Target, an HTH merR-type domain-containing protein from Pseudomonadota (possibly one domain of it): MTFTERELVETVGAITLRQLRLWVRRGWVVPAQGENGPVFDEADVARACLVCQLRCDMNVNDDAVPVVLALIDQLHGIRQELKAILGAIGDQPGDIRQRIRSAYRARGAAPE

Starting minibinder: SSKEKLKNFFKPLFEYTKALLGPSEEIEEAGEEVAEAIEEIDDDDNPSPIIIALLALTIIVFAGL

Predicted complex (target, then binder):
């Protein structure tokens, strides 16, 4: 499902079109580019809501907003990388998985 | 209140997580458990809403791994 700028503003309800355009310019919301301007997916709408809560409800200053957003994004990124690694290990034969498990345990028991 | 700010921030944060990772039973269950825990926070504790929301996100993001 994709949204235009106006549809996003209507959905969020607490922001103006000018505010949304500012956030896109600042990189706080990063939509895809369509033939008739930016297009926003469901993640972009939720992210705009996050920015709205940081700015409007919590009064987080402009220098701190990108730091909070980066922390949120890094948590999701780490999860996705871990899931991919675990999936690749899970796809291996049982003898390979056991060798990996043994190596992992040895690292946990090693000093420094 | 700090509790209300936390609740209002957590809701779109959870929606953002579901949009990025896709919904799953584990993520939905973790989100419900976190929401219940947030309701039990004492308003007199006066916690930092952003820090608590990031800790709550950690719990939800790693659900089911």

Every structure and binding outcome here is predicted from a modeled interface, not measured.

## Candidate 1

The starting binder is the first parent sequence. Its Leu13 rests against target Leu50 and Ile72, Leu20 meets target His76, and Asn46 has no steady contact. What do Leu13 to Ala, Leu20 to Val and Asn46 to Asp together do to affinity?

Prediction: They lower it sharply, so the parent sequence stays. Ala13 only grazes target Leu50, Val20 still meets His76, and Asp46 makes no steady contact. Lost hydrophobic packing at position 13 is a plausible cause, though this candidate cannot separate the three.

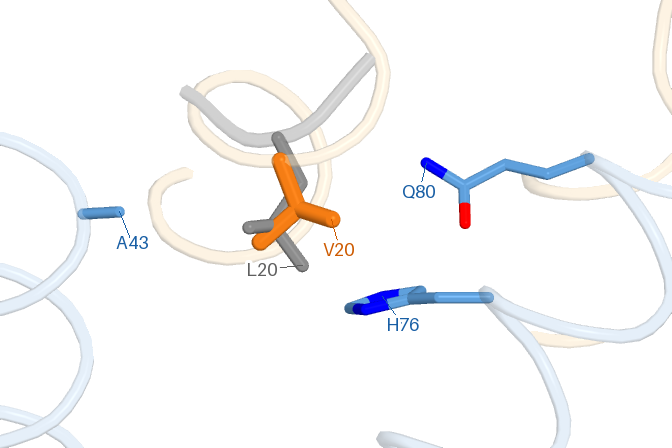
Leu20 to Val, with the old side chain gray, the new one orange, and target Ala43, His76 and Gln80 blue. Only one of the repeated predictions is pictured each time, with dashes for its possible hydrogen bonds; the text counts only contacts that most of the models share.

## Candidate 2

Binder Ile50, in helix 3, sits against target Leu54, Met58 and Val68. What is the binding outcome of Ile50 to Phe?

Prediction: A large reduction, and the substitution is dropped. Phe50 keeps target Met58 and Val68 but loses Leu54. A broad, flat ring probably fits this hydrophobic patch less well than a branched chain.

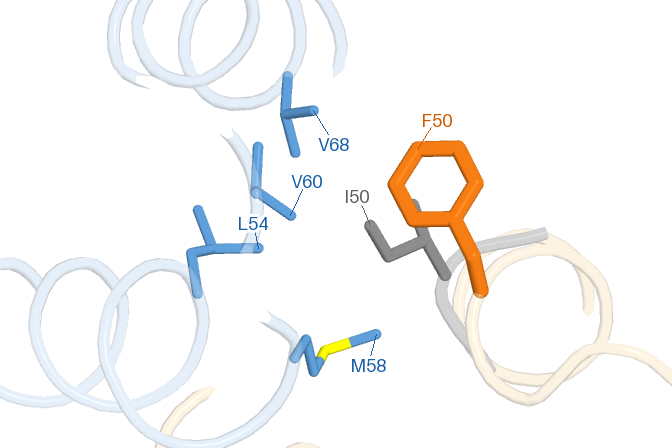
Ile50 to Phe, with target Leu54, Met58, Val60 and Val68.

## Candidate 3

Along binder helix 1, Leu13 touches target Leu50 and Ile72, Ala19 touches Glu42 and Ala43, and Leu20 touches His76. Do Leu13 to Ile, Ala19 to Ser and Leu20 to Val damage the interface?

Prediction: Yes, binding likely suffers badly, and the parent sequence stays. No reliable pose emerges, so contacts cannot explain the loss. All three new residues favor helices less than the old ones, which may contribute.

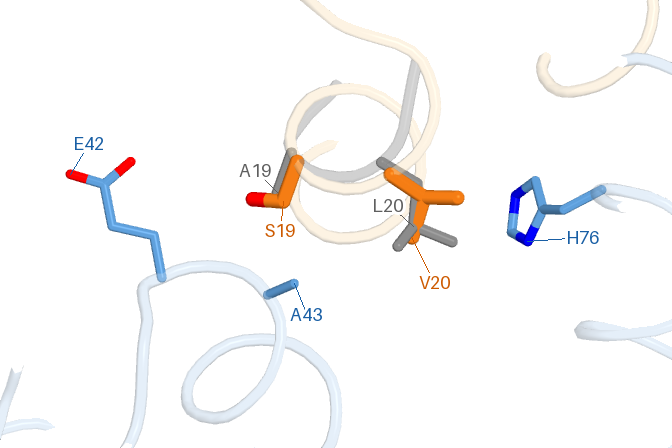
Ala19 to Ser and Leu20 to Val, with target Glu42, Ala43 and His76.

## Candidate 4

Binder Ile27, in helix 2, just brushes target Arg79. What does Ile27 to Glu do to affinity?

Prediction: It lowers it greatly and is discarded. Glu27 forms a salt bridge with target Arg79, while binder Leu57 loses target His76. The isoleucine may help hold the binder's helices together, a role a charge would fill poorly.

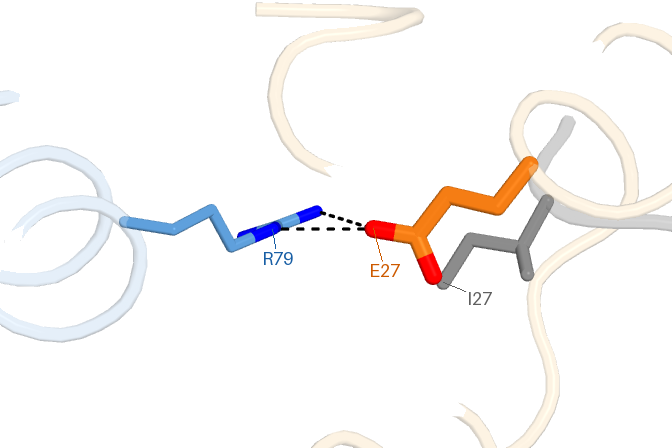
Ile27 to Glu, with target Arg79.

## Candidate 5

Binder Leu20 lies against target His76. What is the binding outcome of Leu20 to Val alone?

Prediction: An improvement, giving a new parent sequence. Val20 keeps target His76. Binder Ile27 now packs against target Arg79, Val61 reaches Leu75, and the Ala63 backbone hydrogen-bonds to Arg79, although Phe62 loses that arginine. The shorter side chain may let the helices settle more closely. The losses in candidates 1 and 3 therefore likely involve their other substitutions.

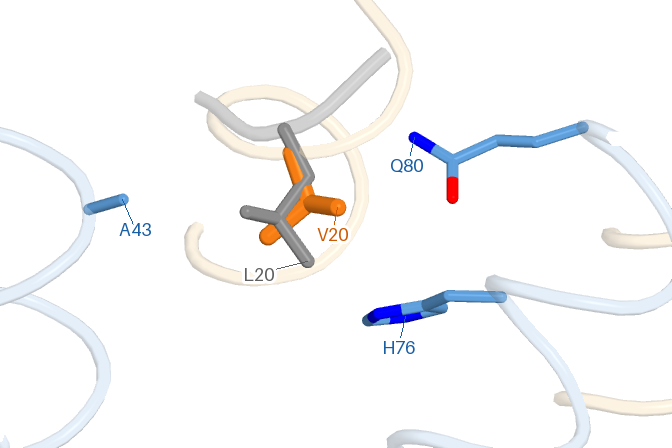
Leu20 to Val, with target Ala43, His76 and Gln80.

## Candidate 6

Binder Leu13 spans target Leu50 and Ile72. Does Leu13 to Ala, by itself, damage the interface?

Prediction: Yes, binding likely suffers severely, so Leu13 stays. Ala13 hardly reaches target Leu50, and binder Tyr16 loses that residue too. A methyl group seems too small to fill this hydrophobic space, which could also account for candidate 1.

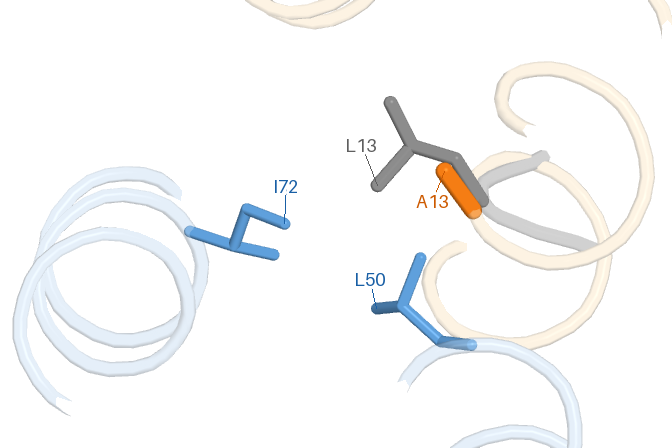
Leu13 to Ala, with target Leu50 and Ile72.

## Candidate 7

Binder Glu4, Ala37 and Ile52, one in each helix, have no steady target contact. What do Glu4 to Arg, Ala37 to Glu and Ile52 to Val do to affinity?

Prediction: They raise it, and all three enter the parent sequence. Arg4 forms a salt bridge with target Asp57, while Glu37 and Val52 stay off the interface. Replacing a like charge with an opposite one is an appealing explanation, but no substitution is tested alone.

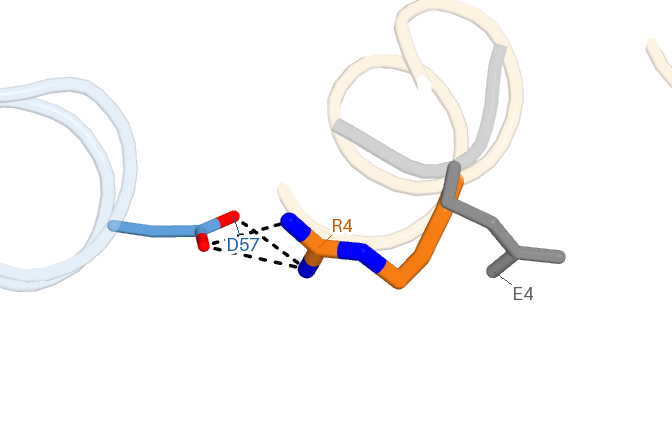
Glu4 to Arg, with target Asp57.

## Candidate 8

Binder Val61 packs against target Leu75 and Arg79, and its backbone hydrogen-bonds to that arginine. What is the binding outcome of Val61 to Ile?

Prediction: No meaningful shift, so Val61 remains. Ile61 makes the same contacts, suggesting that the extra carbon fits but adds little.

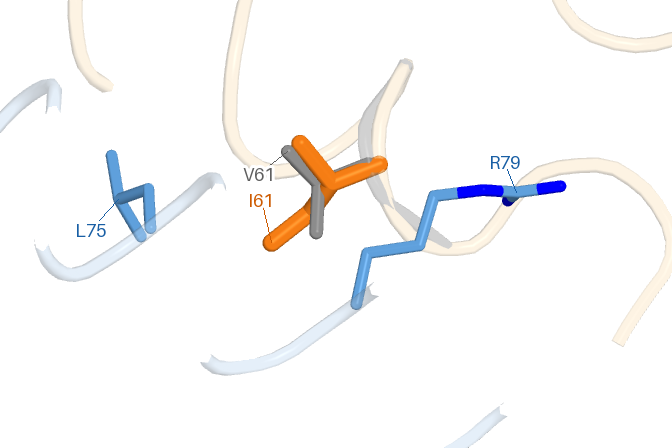
Val61 to Ile, with target Leu75 and Arg79.

## Candidate 9

Binder Thr58, in helix 3, only skims target Leu75. Does Thr58 to Ser damage the interface?

Prediction: No, binding likely holds, and the parent sequence is unchanged. Ser58 skims the same leucine, though binder Leu57 loses target His76. The threonine's methyl group apparently contributes little.

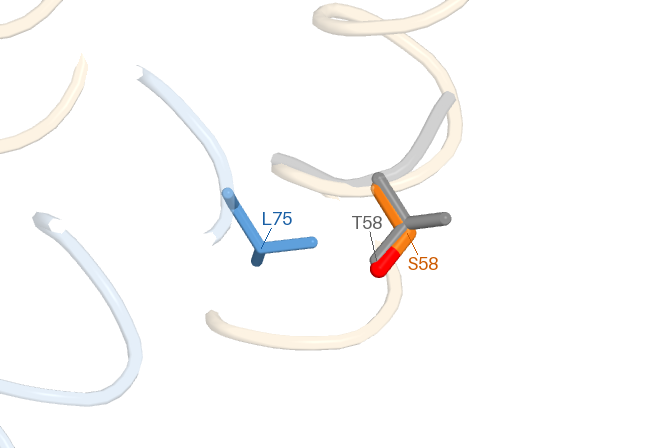
Thr58 to Ser, with target Leu75.

## Candidate 10

Binder Arg4 pairs with target Asp57, Phe9 nestles against Leu50, Leu54 and Met58, and Glu15 grazes Ala46. What do Arg4 to Val, Phe9 to Tyr and Glu15 to Lys do to affinity?

Prediction: They lower it steeply, and none is kept. The salt bridge disappears, Tyr9 trades both target leucines for Gln53 while keeping Met58, and Lys15 still grazes Ala46. The lost charge pair and a hydroxyl in a hydrophobic patch could both be responsible.

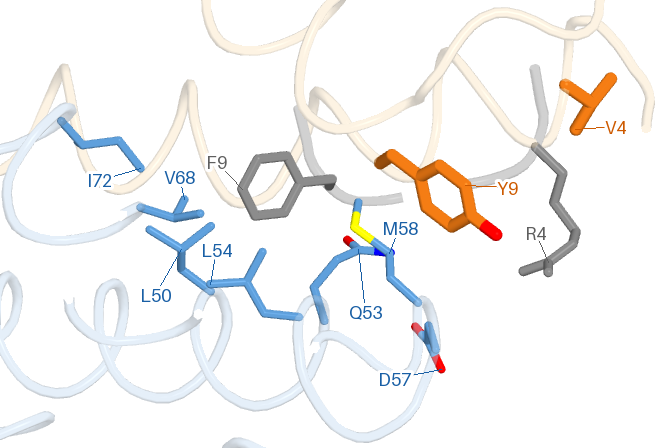
Phe9 to Tyr and Arg4 to Val, with target Leu50, Gln53, Leu54, Asp57, Met58, Val68 and Ile72.

## Candidate 11

Binder Pro47, in the loop before helix 3, has no steady target contact. What is the binding outcome of Pro47 to Phe?

Prediction: An improvement, and Phe47 joins the parent sequence. It has no steady target contact either, and the only addition is binder Phe9 touching target Gln53. The contacts do not clearly explain the gain, which may come through the loop's shape.

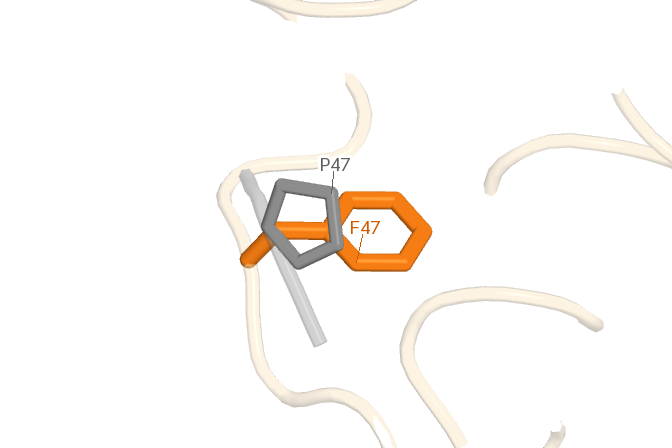
Pro47 to Phe, with no target residue close enough to draw.

## Candidate 12

Binder Pro12 rests on target Cys49 and Leu50, Glu15 brushes Ala46, and Glu26 has no steady contact. Do Pro12 to Val, Glu15 to Gln and Glu26 to Gln damage the interface?

Prediction: No, binding likely holds, but without a gain the parent sequence stays. Val12 keeps both contacts and adds target Gln53, and neither glutamine engages the target. Binder Tyr16 loses target Ala43 and its hydrogen bond to Asp73, so small gains and losses may cancel.

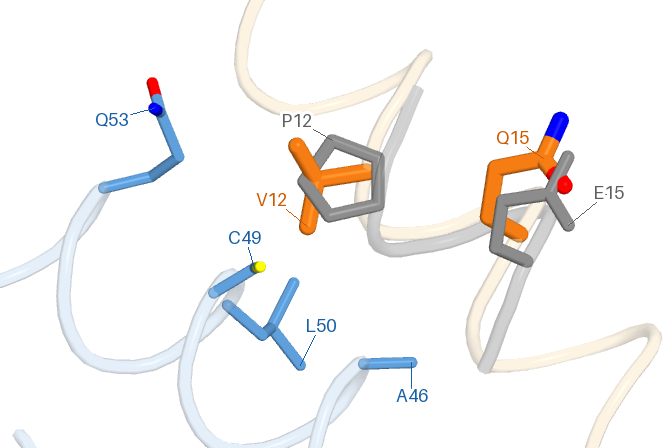
Pro12 to Val and Glu15 to Gln, with target Ala46, Cys49, Leu50 and Gln53.

## Candidate 13

Binder Asn8 lightly touches target Gln53 and Asp57, Ile27 lies against Arg79, and the binder's own Leu54 meets target Leu71. What do Asn8 to Gln, Ile27 to Lys and Leu54 to Tyr do to affinity?

Prediction: They lower it drastically and are set aside. Without a trustworthy pose, the cause is uncertain. Lys27 might repel target Arg79, and Tyr54 might be too bulky or polar for its site.

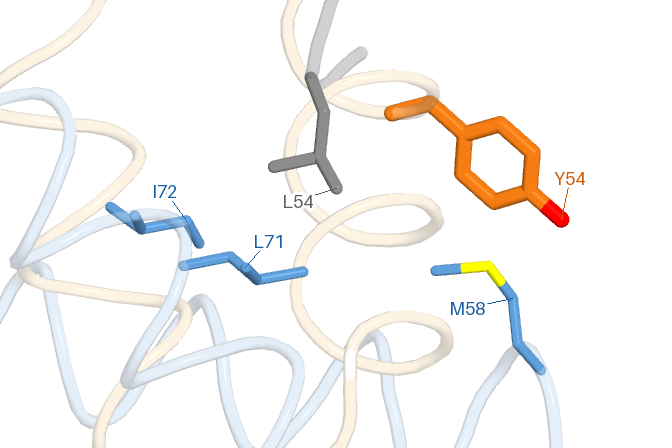
Leu54 to Tyr, with the variant laid onto the parent's pose beside target Met58, Leu71 and Ile72.

## Candidate 14

Binder Leu54 packs against target Leu71. What is the binding outcome of Leu54 to His?

Prediction: A large reduction, so the leucine stays. His54 has no steady target contact, and binder Lys5, Phe9 and Tyr16 each lose one. New salt bridges from binder Glu26 to target Arg79 and Lys83 do not make up the loss. A polar ring probably suits this hydrophobic surface poorly, as may be true of Tyr54.

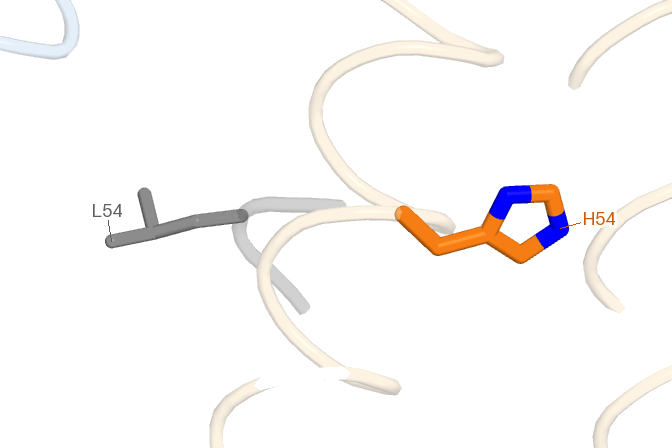
Leu54 to His, with the old binder laid onto the new pose and no target residue close enough to draw.

## Candidate 15

Binder Ile27 touches target Arg79, Ile50 touches Leu54, Met58 and Val68, and the terminal Leu65 touches Leu82, Lys83 and Leu86. Do Ile27 to Ala, Ile50 to Arg and Leu65 to Gly damage the interface?

Prediction: Yes, binding likely suffers heavily, and the parent sequence stands. No dependable pose is found, and no single substitution can be blamed. Two remove hydrophobic bulk, while Arg50 would bring a charge into a nonpolar patch.

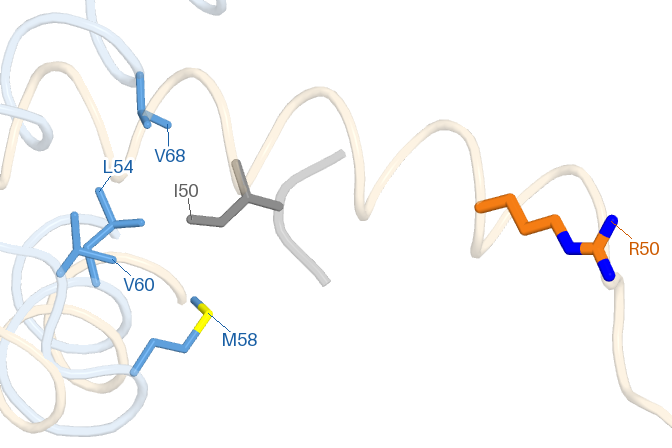
Ile50 to Arg, with the variant laid onto the parent's pose beside target Leu54, Met58, Val60 and Val68.

## Candidate 16

Binder Pro12 sits on target Cys49 and Leu50. What does Pro12 to Gly do to affinity?

Prediction: Nothing meaningful, so Pro12 remains. Gly12 only brushes target Leu50 and Gln53. The backbone of binder Asn8 gains a hydrogen bond to target Gln53, while Tyr16 loses its bond to Asp73. With valine also tolerated, packing at position 12 seems to matter little.

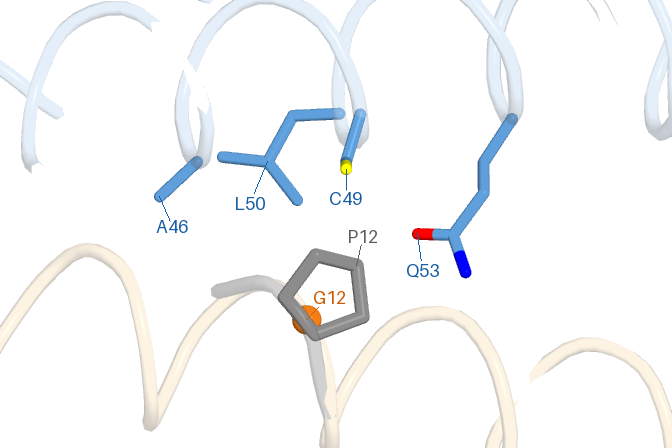
Pro12 to Gly, with target Ala46, Cys49, Leu50 and Gln53.

## Candidate 17

Binder Glu26, in helix 2, has no steady target contact. What is the binding outcome of Glu26 to Asp?

Prediction: No meaningful shift, and the parent sequence is retained. Asp26 also stays clear of the target, while binder Leu65 picks up target Arg79. Shortening an unengaged side chain while keeping its charge probably changes little.

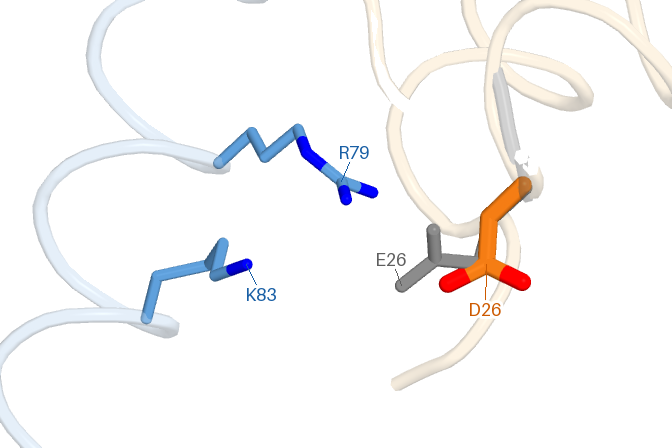
Glu26 to Asp, with target Arg79 and Lys83.

## What the predictions favor

The best design is candidate 11, which carries Glu4 to Arg, Leu20 to Val, Ala37 to Glu, Pro47 to Phe and Ile52 to Val. It has a confidently modeled interface and is predicted to bind far better than the start.

Final sequence: SSKRKLKNFFKPLFEYTKAVLGPSEEIEEAGEEVAEEIEEIDDDDNFSPIIVALLALTIIVFAGL

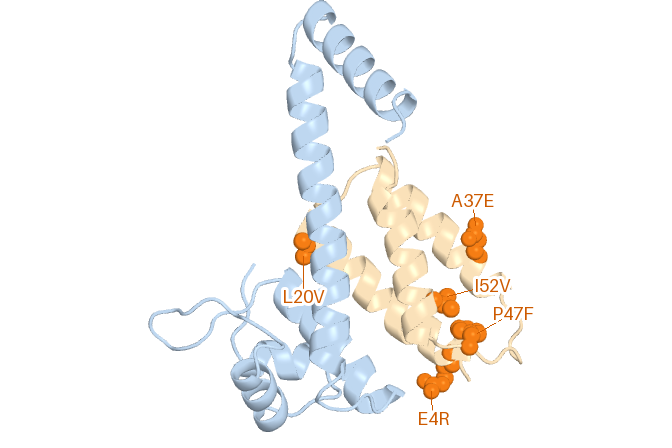
The final complex, with the target pale blue, the binder pale orange, and side chains that differ from the start as orange spheres.

The predictions favor closely fitted hydrophobic side chains on binder helices 1 and 3. Single substitutions support leucine at 13 against target Leu50 and Ile72, isoleucine at 50 against Leu54, Met58 and Val68, and leucine at 54 against Leu71. They also favor valine over leucine at 20, beside target His76, isoleucine at 27, beside Arg79, and phenylalanine at 47, for unclear reasons.

Other binder contacts are not tested in isolation. Phe9 and Leu57 cover hydrophobic target residues, Phe62 and Leu65 reach target Leu82, Tyr16 hydrogen-bonds to target Arg47 and Asp73, and Arg4 pairs with target Asp57.

Binder positions 12, 26, 58 and 61 tolerate the substitutions tried. The predictions argue against shrinking Leu13, putting a bulky ring at 50 or a polar ring at 54, and giving up a hydrophobic side chain at 27, even for a salt bridge.